Target, an rRNA adenine methyltransferase from Bacteroidota (possibly a single domain of it): MDFNPRNNVVRLCARGMNEETLGNMESAFQLYLEAWEKAISDFEKFTAAHYLGRHQEEPHECLYWNEQALQFALRIDEETSREHLSSLYLNIGKSYETLHNFSKARQHYQLAAAFIHHLPNDEHGRKVRAGVEAALIRIDAMF

Starting design, a 74-residue minibinder: DEDEDDDFDDEDEDGDDDEDFRKFVELYREAKENGDEEAAIEILEFLMYNDFFDDFKDFRREFRNSRGDDFDDP

Predicted complex (target, then binder):
Amino acid sequence: MDFNPRNNVVRLCARGMNEETLGNMESAFQLYLEAWEKAISDFEKFTAAHYLGRHQEEPHECLYWNEQALQFALRIDEETSREHLSSLYLNIGKSYETLHNFSKARQHYQLAAAFIHHLPNDEHGRKVRAGVEAALIRIDAMF
Amino acid sequence: DEDEDDDFDDEDEDGDDDEDFRKFVELYREAKENGDEEAAIEILEFLMYNDFFDDFKDFRREFRNSRGDDFDDP
Repeated sequence: MDFNPRNNVVRLCARGMNEETLGNMESAFQLYLEAWEKAISDFEKFTAAHYLGRHQEEPHECLYWNEQALQFALRIDEETSREHLSSLYLNIGKSYETLHNFSKARQHYQLAAAFIHHLPNDEHGRKVRAGVEAALIRIDAMF
Repeated sequence: DEDEDDDFDDEDEDGDDDEDFRKFVELYREAKENGDEEAAIEILEFLMYNDFFDDFKDFRREFRNSRGDDFDDP
């Protein structure tokens, strides 16, 4: 490891992940919230908001934090952030679908589709593309 | 449904990516068994920097067991 990865926000989120593997969901939440409170850069704010959104089970809270993550992702260097946009829109769309807001779910799945060409040509990118395609087919059946 | 007979996992051709991910999960488990919290945190930081959150869903699922594919009420 040749880098100097002393990013406090990333480390707090990693500690939160560690607590989740132990079943300590409250401790994980507090670590993610501390990461958000200490975040300064747009990248740090994006990171903390993303983990808060993944931690939430209530769909409206999920939307709030994923929209925060999206807002800050759009402020990060474009080449760095574009590879994450498709999955962010997909996750927001899934939250709207769970809330039975099929119109907004479809809109966000269409946005996710618009960014799939920025995904790396690897297993992750293929999984996100497949998920977006399946979501569009599924949501179109609701109209 | 997933809980019935669905082997819908990409074990056939995704061996490299799934194999690498499973290796990091194993390294993390070993660090925890040895009480090496610093190594455990470094492994998680490495996963975050390299995948930027999306494969973490699979990591959590391995530790939490699935929760809607066997005894979910509906």

The site is a mostly helical face of the target. It includes Val10, Cys13, Ala14, Met17 and Tyr51, along with Arg11, Arg15, Asn18, Glu20, Thr21, Leu22, His50 and Arg54, the loop residues Phe3 and Pro5, and His124 and Lys127. The binder faces it with helices 2, 3 and 4. All structures and binding outcomes here are computer predictions, not measurements. Each mutant carries its replacements on the running best, initially the starting design, and is compared with it.

Here is the call for L44I, M48D and F53Y: predicted binding is far down, and no reliable pose emerges. The binder's Met48 ordinarily lies against the target's Val10, Cys13, Ala14, Met17 and Tyr51. Burying a carboxylate in that nonpolar patch is probably costly, though the other replacements may contribute.

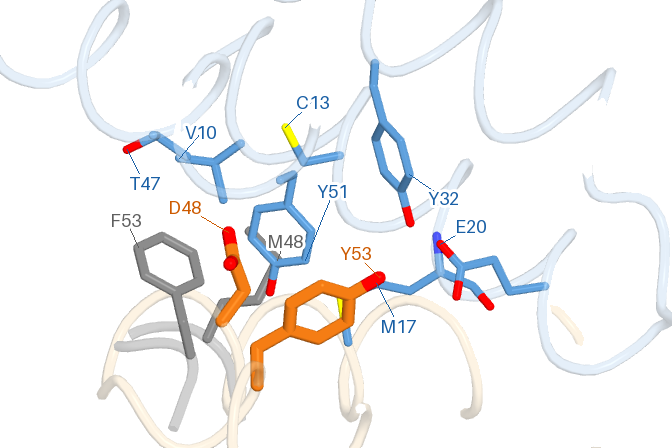
M48D and F53Y laid onto the earlier pose near target Val10, Met17 and Tyr51, with old side chains gray, new ones orange and target residues blue. Dashes in these pictures mark polar contacts in a single prediction; the description keeps to bonds found in a majority of the models.

The read on I41E with K57G is a probable large loss in affinity, with no dependable placement on the target. Binder Ile41 covers target Ala14 and touches Arg11, Arg15 and Asn18. Glutamate might seem to suit the arginines, but it gives up that hydrophobic cover, while glycine may loosen helix 4.

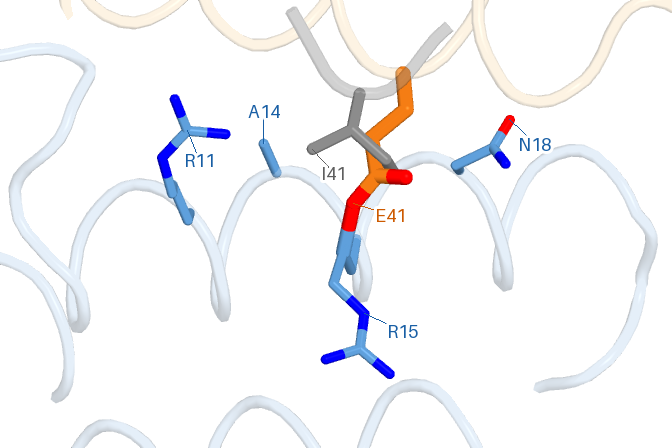
I41E beside target Arg11, Ala14, Arg15 and Asn18.

Following E38Q and R64V, computed affinity decreases and the pose becomes uncertain. Binder Glu38 only grazes target Arg11, as binder Arg64 does target Met25, so these contacts do little to explain the loss.

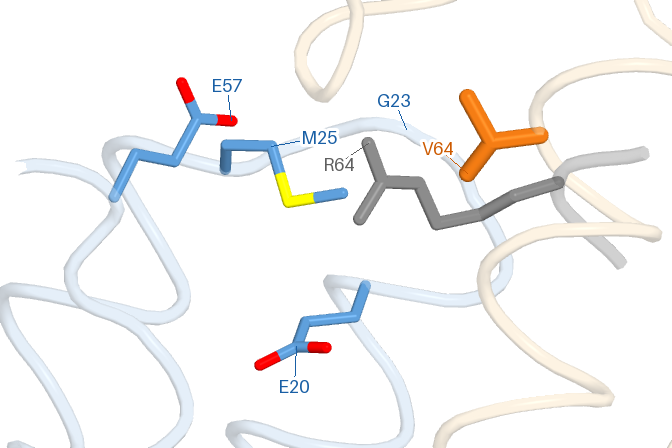
R64V laid onto the earlier pose near target Glu20 and Met25.

The K57S, R60K mutant is predicted to be a better binder and becomes the running best. Binder Lys60 keeps the salt bridge that arginine made with target Glu20, and binder Phe56 gains packing on target Thr21. Serine at 57 removes a positive charge near target Arg54, which may ease repulsion.

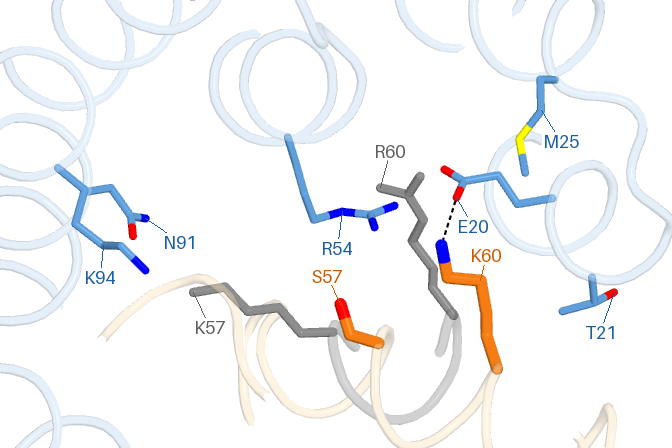
R60K and K57S near target Glu20, Thr21 and Arg54.

E45R and F56K, placed in the running best, shift modelled binding very unfavorably and leave no trustworthy pose. The first turns a salt bridge with target Arg11 into a likely repulsion. The second takes an aromatic ring off target Met17, Glu20 and Thr21. Either could account for the result.

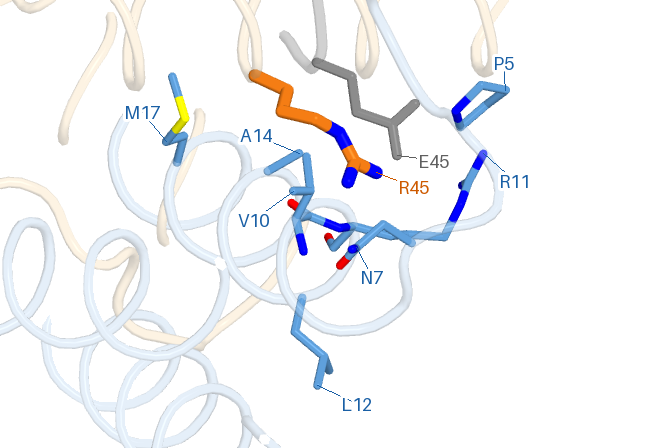
E45R laid onto the earlier pose near target Val10, Arg11 and Ala14.

For D17G with F63M, the call is that predicted binding is down. The old side chains just brush target Asp122 and Thr21, respectively, and neither new residue holds a contact. The pose moves and binder Phe52 leaves target Phe46 and His84, so the effect may be indirect.

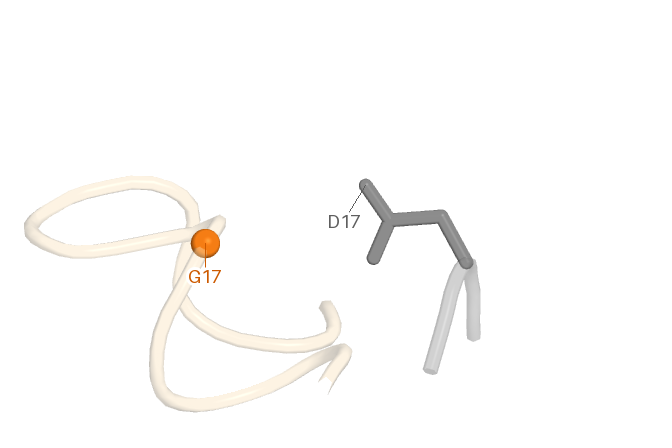
D17G with the old binder laid onto the new pose, and no target residue close enough to draw.

E4L with F53D reads as probably no real difference in affinity, and neither is kept. Binder position 4 has no steady contact either way. At 53, packing on target Phe46, His50 and Tyr51 gives way to a salt bridge with target Arg54, apparently an even trade.

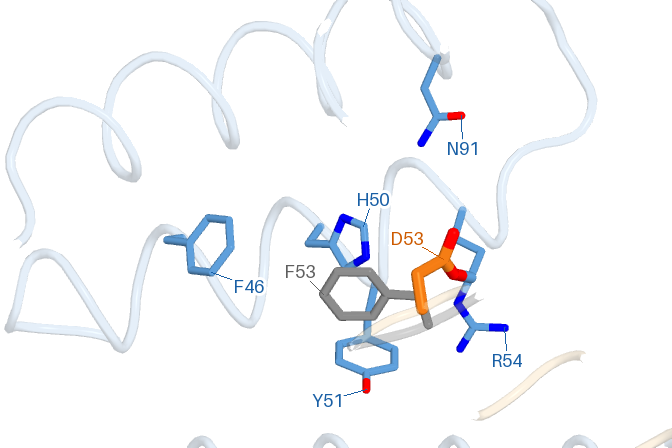
F53D near target His50, Tyr51 and Arg54.

With L44M, Y49K and F53D, predicted affinity decreases sharply, and the binder finds no convincing pose. Binder Tyr49 had packed on target Met1, Phe3 and Val10 and hydrogen-bonded to the backbone of target Asn4. Losing its ring together with that of binder Phe53 may remove too much packing from this particular design.

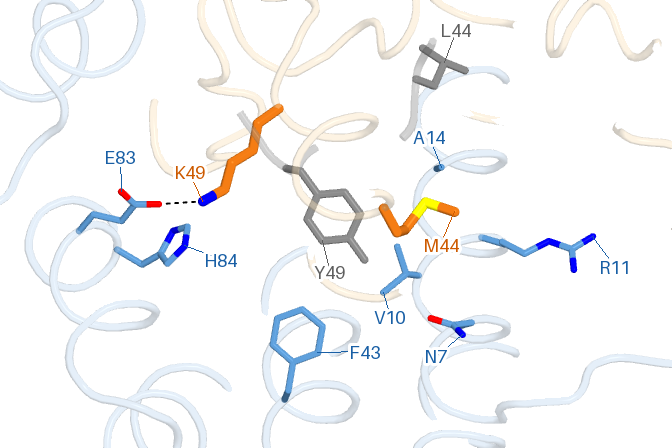
Y49K and L44M near target Val10, Arg11 and Ala14.

The K32Y, E45I, F53D mutant is modelled as a better binder and takes over as the running best. Binder Ile45 gives up the salt bridge to target Arg11 but spreads over target Pro5, Val10, Arg11 and Ala14. Binder Tyr32 swaps a hydrogen bond to target Asn18 for packing on Leu22, while binder Asp53 makes little contact. In the shifted pose, binder Glu42 takes up the Arg11 bridge. The added nonpolar coverage plausibly drives the gain.

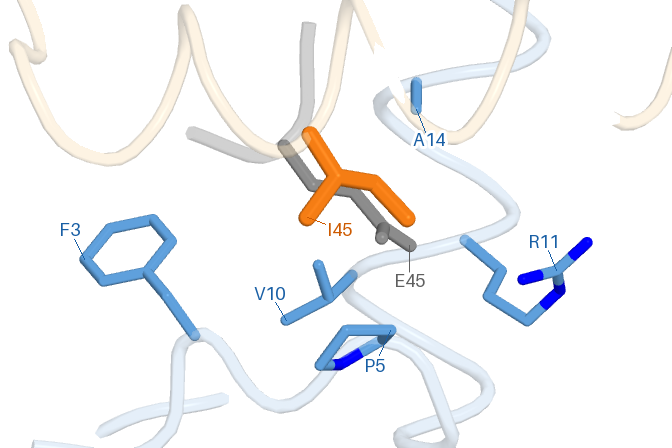
E45I among target Phe3, Pro5, Val10, Arg11 and Ala14.

Putting L44V, F59Y and F63Y into the running best shifts computed binding strongly for the worse. The shorter binder Val44 touches target Ala14 and Met17 but no longer Asn18. Neither tyrosine keeps its phenylalanine's contact with target Thr21, and the pose moves, perhaps because the added hydroxyls fit poorly.

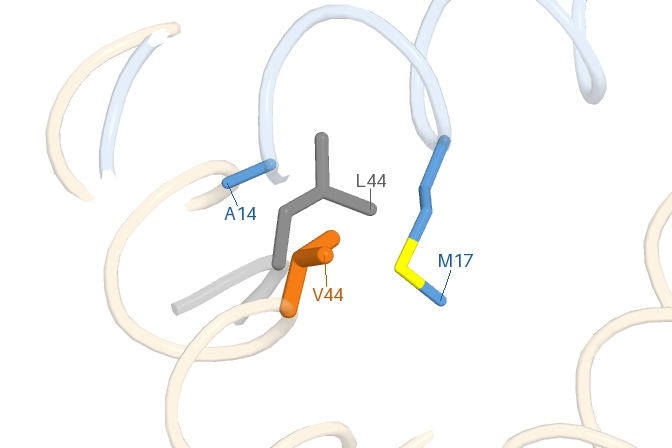
L44V near target Ala14 and Met17, with the old binder laid onto the new pose.

The call on F56I with F63M is that predicted binding is down. Binder Phe56 spans target Met17, Glu20, Thr21 and Arg54, whereas isoleucine reaches only Met17. Binder Met63 has no lasting contact, and the pose shifts. Hydrophobicity alone seems a poor substitute for these broad rings.

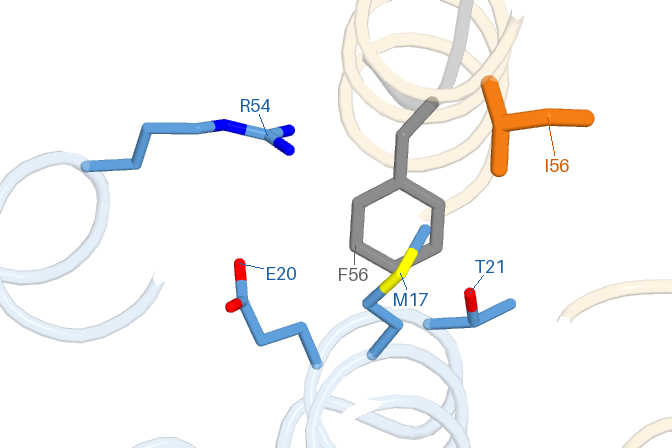
F56I near target Met17, Glu20, Thr21 and Arg54.

The read on L44M with F52T is a probable gain in affinity, and both are carried forward. Binder Met44 adds target Ala14 to leucine's contacts with Met17 and Asn18, as a flexible, unbranched chain well might. In the binder's loop, Thr52 rests on target His124, where phenylalanine touched His84. Since L44M also appeared in a much poorer mutant, its effect may depend on context.

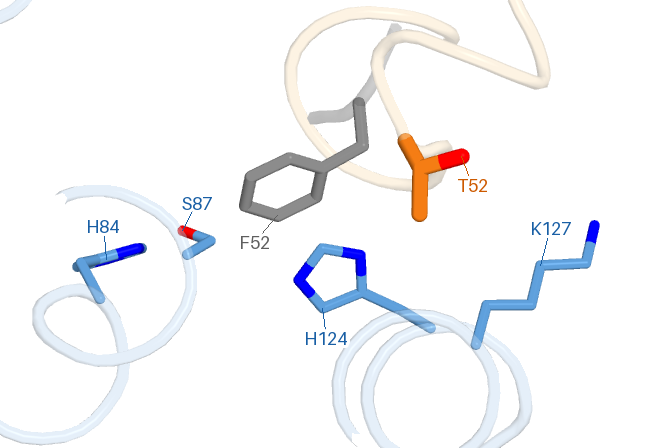
F52T near target His84, His124 and Lys127.

After Y28R, E37Q and E38K, expected affinity decreases steeply, with no credible pose. Binder Tyr28 had hydrogen-bonded to target Asn18 and packed on Asn18 and Thr21, and binder Glu38 had paired with target Arg11. The mutant loses that ring and grows more positive opposite target Arg11 and Arg15, both likely penalties.

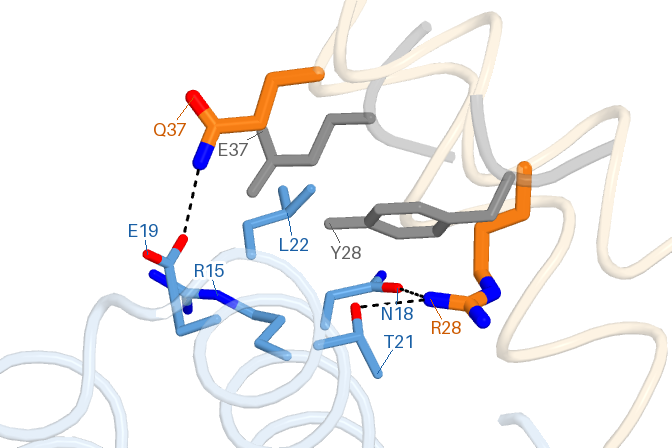
Y28R and E37Q near target Arg15, Asn18 and Thr21.

The E37W, Y49R mutant is predicted to be a far worse binder, and its placement is unresolved. Binder Glu37 sits at the fringe of target Arg15, while binder Tyr49 packs on target Phe3 and hydrogen-bonds to the backbone of Phe3 and Asn4. Replacing an acid with a bulky ring beside the arginine may hurt, but the two effects cannot be separated.

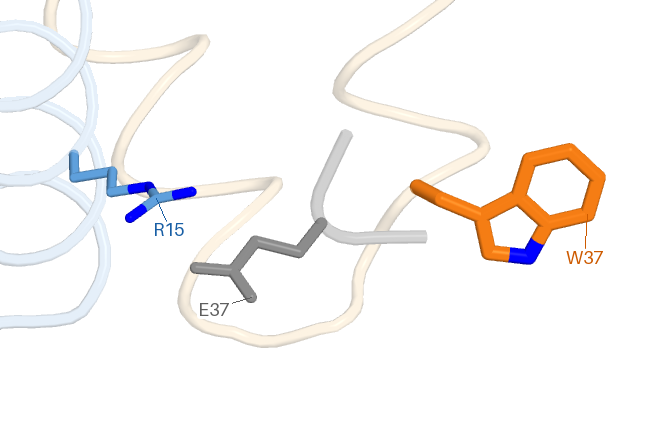
E37W laid onto the earlier pose beside target Arg15.

D1L, D17Y and Y49W leave modelled binding about where it was and are not retained. Binder position 1 stays off the target, and binder Tyr17 packs on target Glu123 in place of a like-charge approach. Binder Trp49 still touches target Phe3 without tyrosine's backbone hydrogen bonds, suggesting those bonds are dispensable.

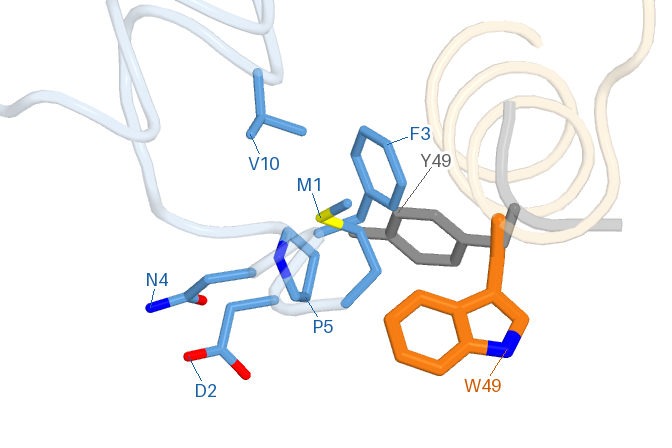
Y49W beside target Phe3, Asn4 and Pro5.

Here is the call for E37Q, I41L and F56L: predicted binding is down. Binder Gln37 loses the faint contact with target Arg15, Leu41 trades target Asn18 for Arg11, and Leu56 misses target Glu20. Binder Met48 also slips off target Val10, so these conservative replacements appear to loosen the fit together.

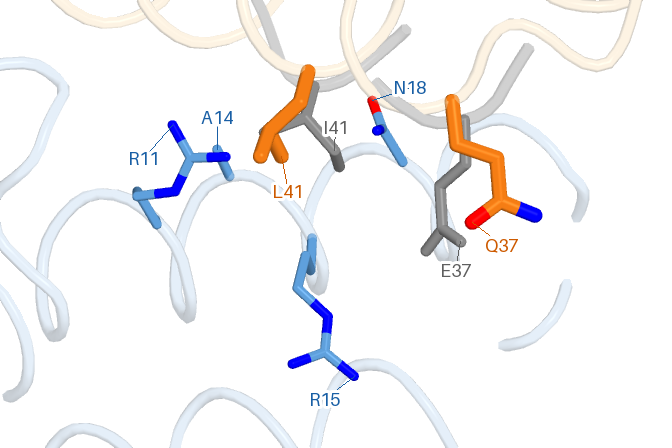
I41L and E37Q near target Arg11, Ala14, Arg15 and Asn18.

Y49K with D51G reads as a probable gain in affinity, making this mutant the running best. Binder Lys49 keeps the packing on target Phe3, and binder Gly51, like the aspartate, only skims target His124. The contacts do not explain the gain, though glycine may relax the loop. L44M, Y49K and F53D, very unfavorable as a set earlier, are now all present, possibly because binder Ile45 and other intervening changes support them.

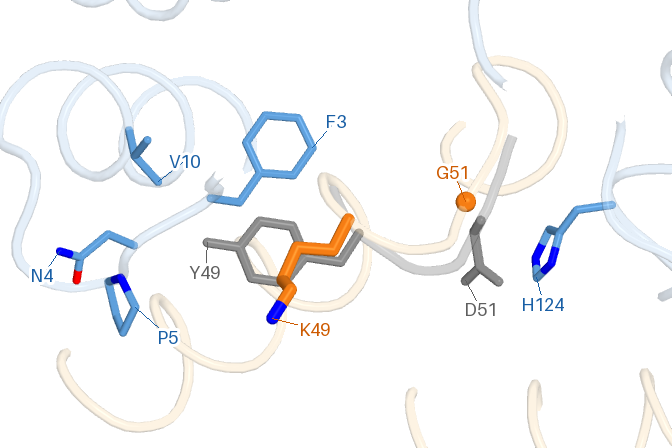
Y49K and D51G with target Phe3, Asn4 and His124.

Following F59S and F63Y, computed affinity decreases greatly. Both of these binder positions lose target Thr21, and as the pose moves, binder Tyr28 also leaves Thr21 and binder Ile41 leaves target Ala14. The phenylalanines probably help seat the whole binder.

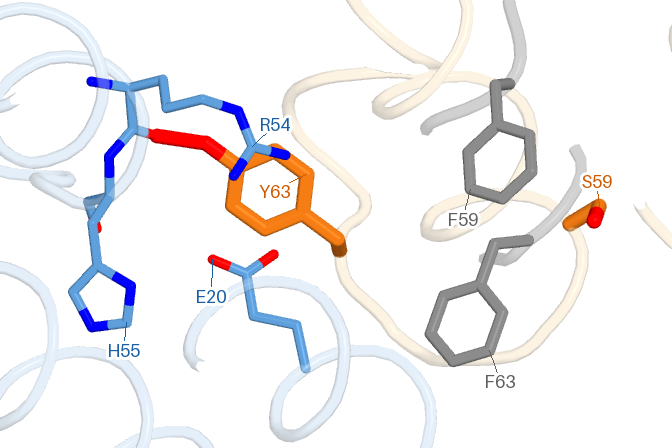
F63Y and F59S with target Glu20, Arg54 and His55, the old binder laid onto the new pose.

The A40K, R67L mutant is predicted to be about as good a binder as the running best, which stays in place. Binder position 40 hardly meets target Asn18 with either side chain, and position 67 makes no steady contact, consistent with both being peripheral.

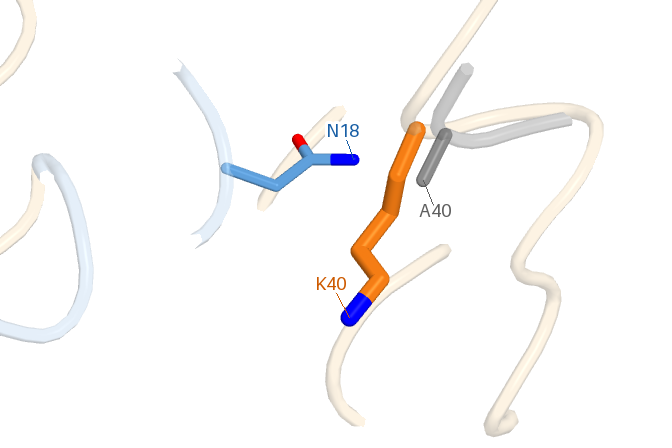
A40K beside target Asn18.

The best design overall carries K32Y, L44M, E45I, Y49K, D51G, F52T, F53D, K57S and R60K. It is predicted to bind far better than the start, with a confidently modelled interface.

Its sequence is: DEDEDDDFDDEDEDGDDDEDFRKFVELYREAYENGDEEAAIEIMIFLMKNGTDDDFSDFKREFRNSRGDDFDDP

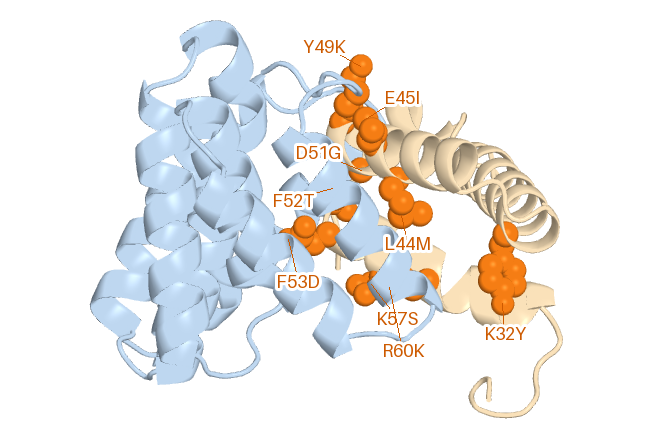
The final complex, with the target pale blue, the binder pale orange and side chains that differ from the start as orange spheres.

The predictions favor a nonpolar center on binder helix 3, with Ile41, Met44, Ile45 and Met48 covering the target's Pro5, Val10, Cys13, Ala14 and Met17. Around it they favor aromatic rings on the binder: Tyr28 at target Asn18 and Thr21, Tyr32 on Leu22, Phe56 across Met17, Glu20 and Arg54, and Phe59 and Phe63 on Thr21. At the rim they favor complementary charge, with binder Glu38 at target Arg11, binder Lys60 at target Glu20, and binder Asp55 and Asp58 at target Lys127. Binder Asp53 hydrogen-bonds to target His50, and binder positions 49 and 53 need not be aromatic in a suitable background.

The predictions disfavor mutants that put charge at binder 41 or 48, beta-branched residues at 44, or a base at 45, that remove the acid at 37 or 38, or that replace Tyr28, Phe56, Phe59 or Phe63. Because every mutant combines replacements, these preferences are inferences from combinations, not isolated effects.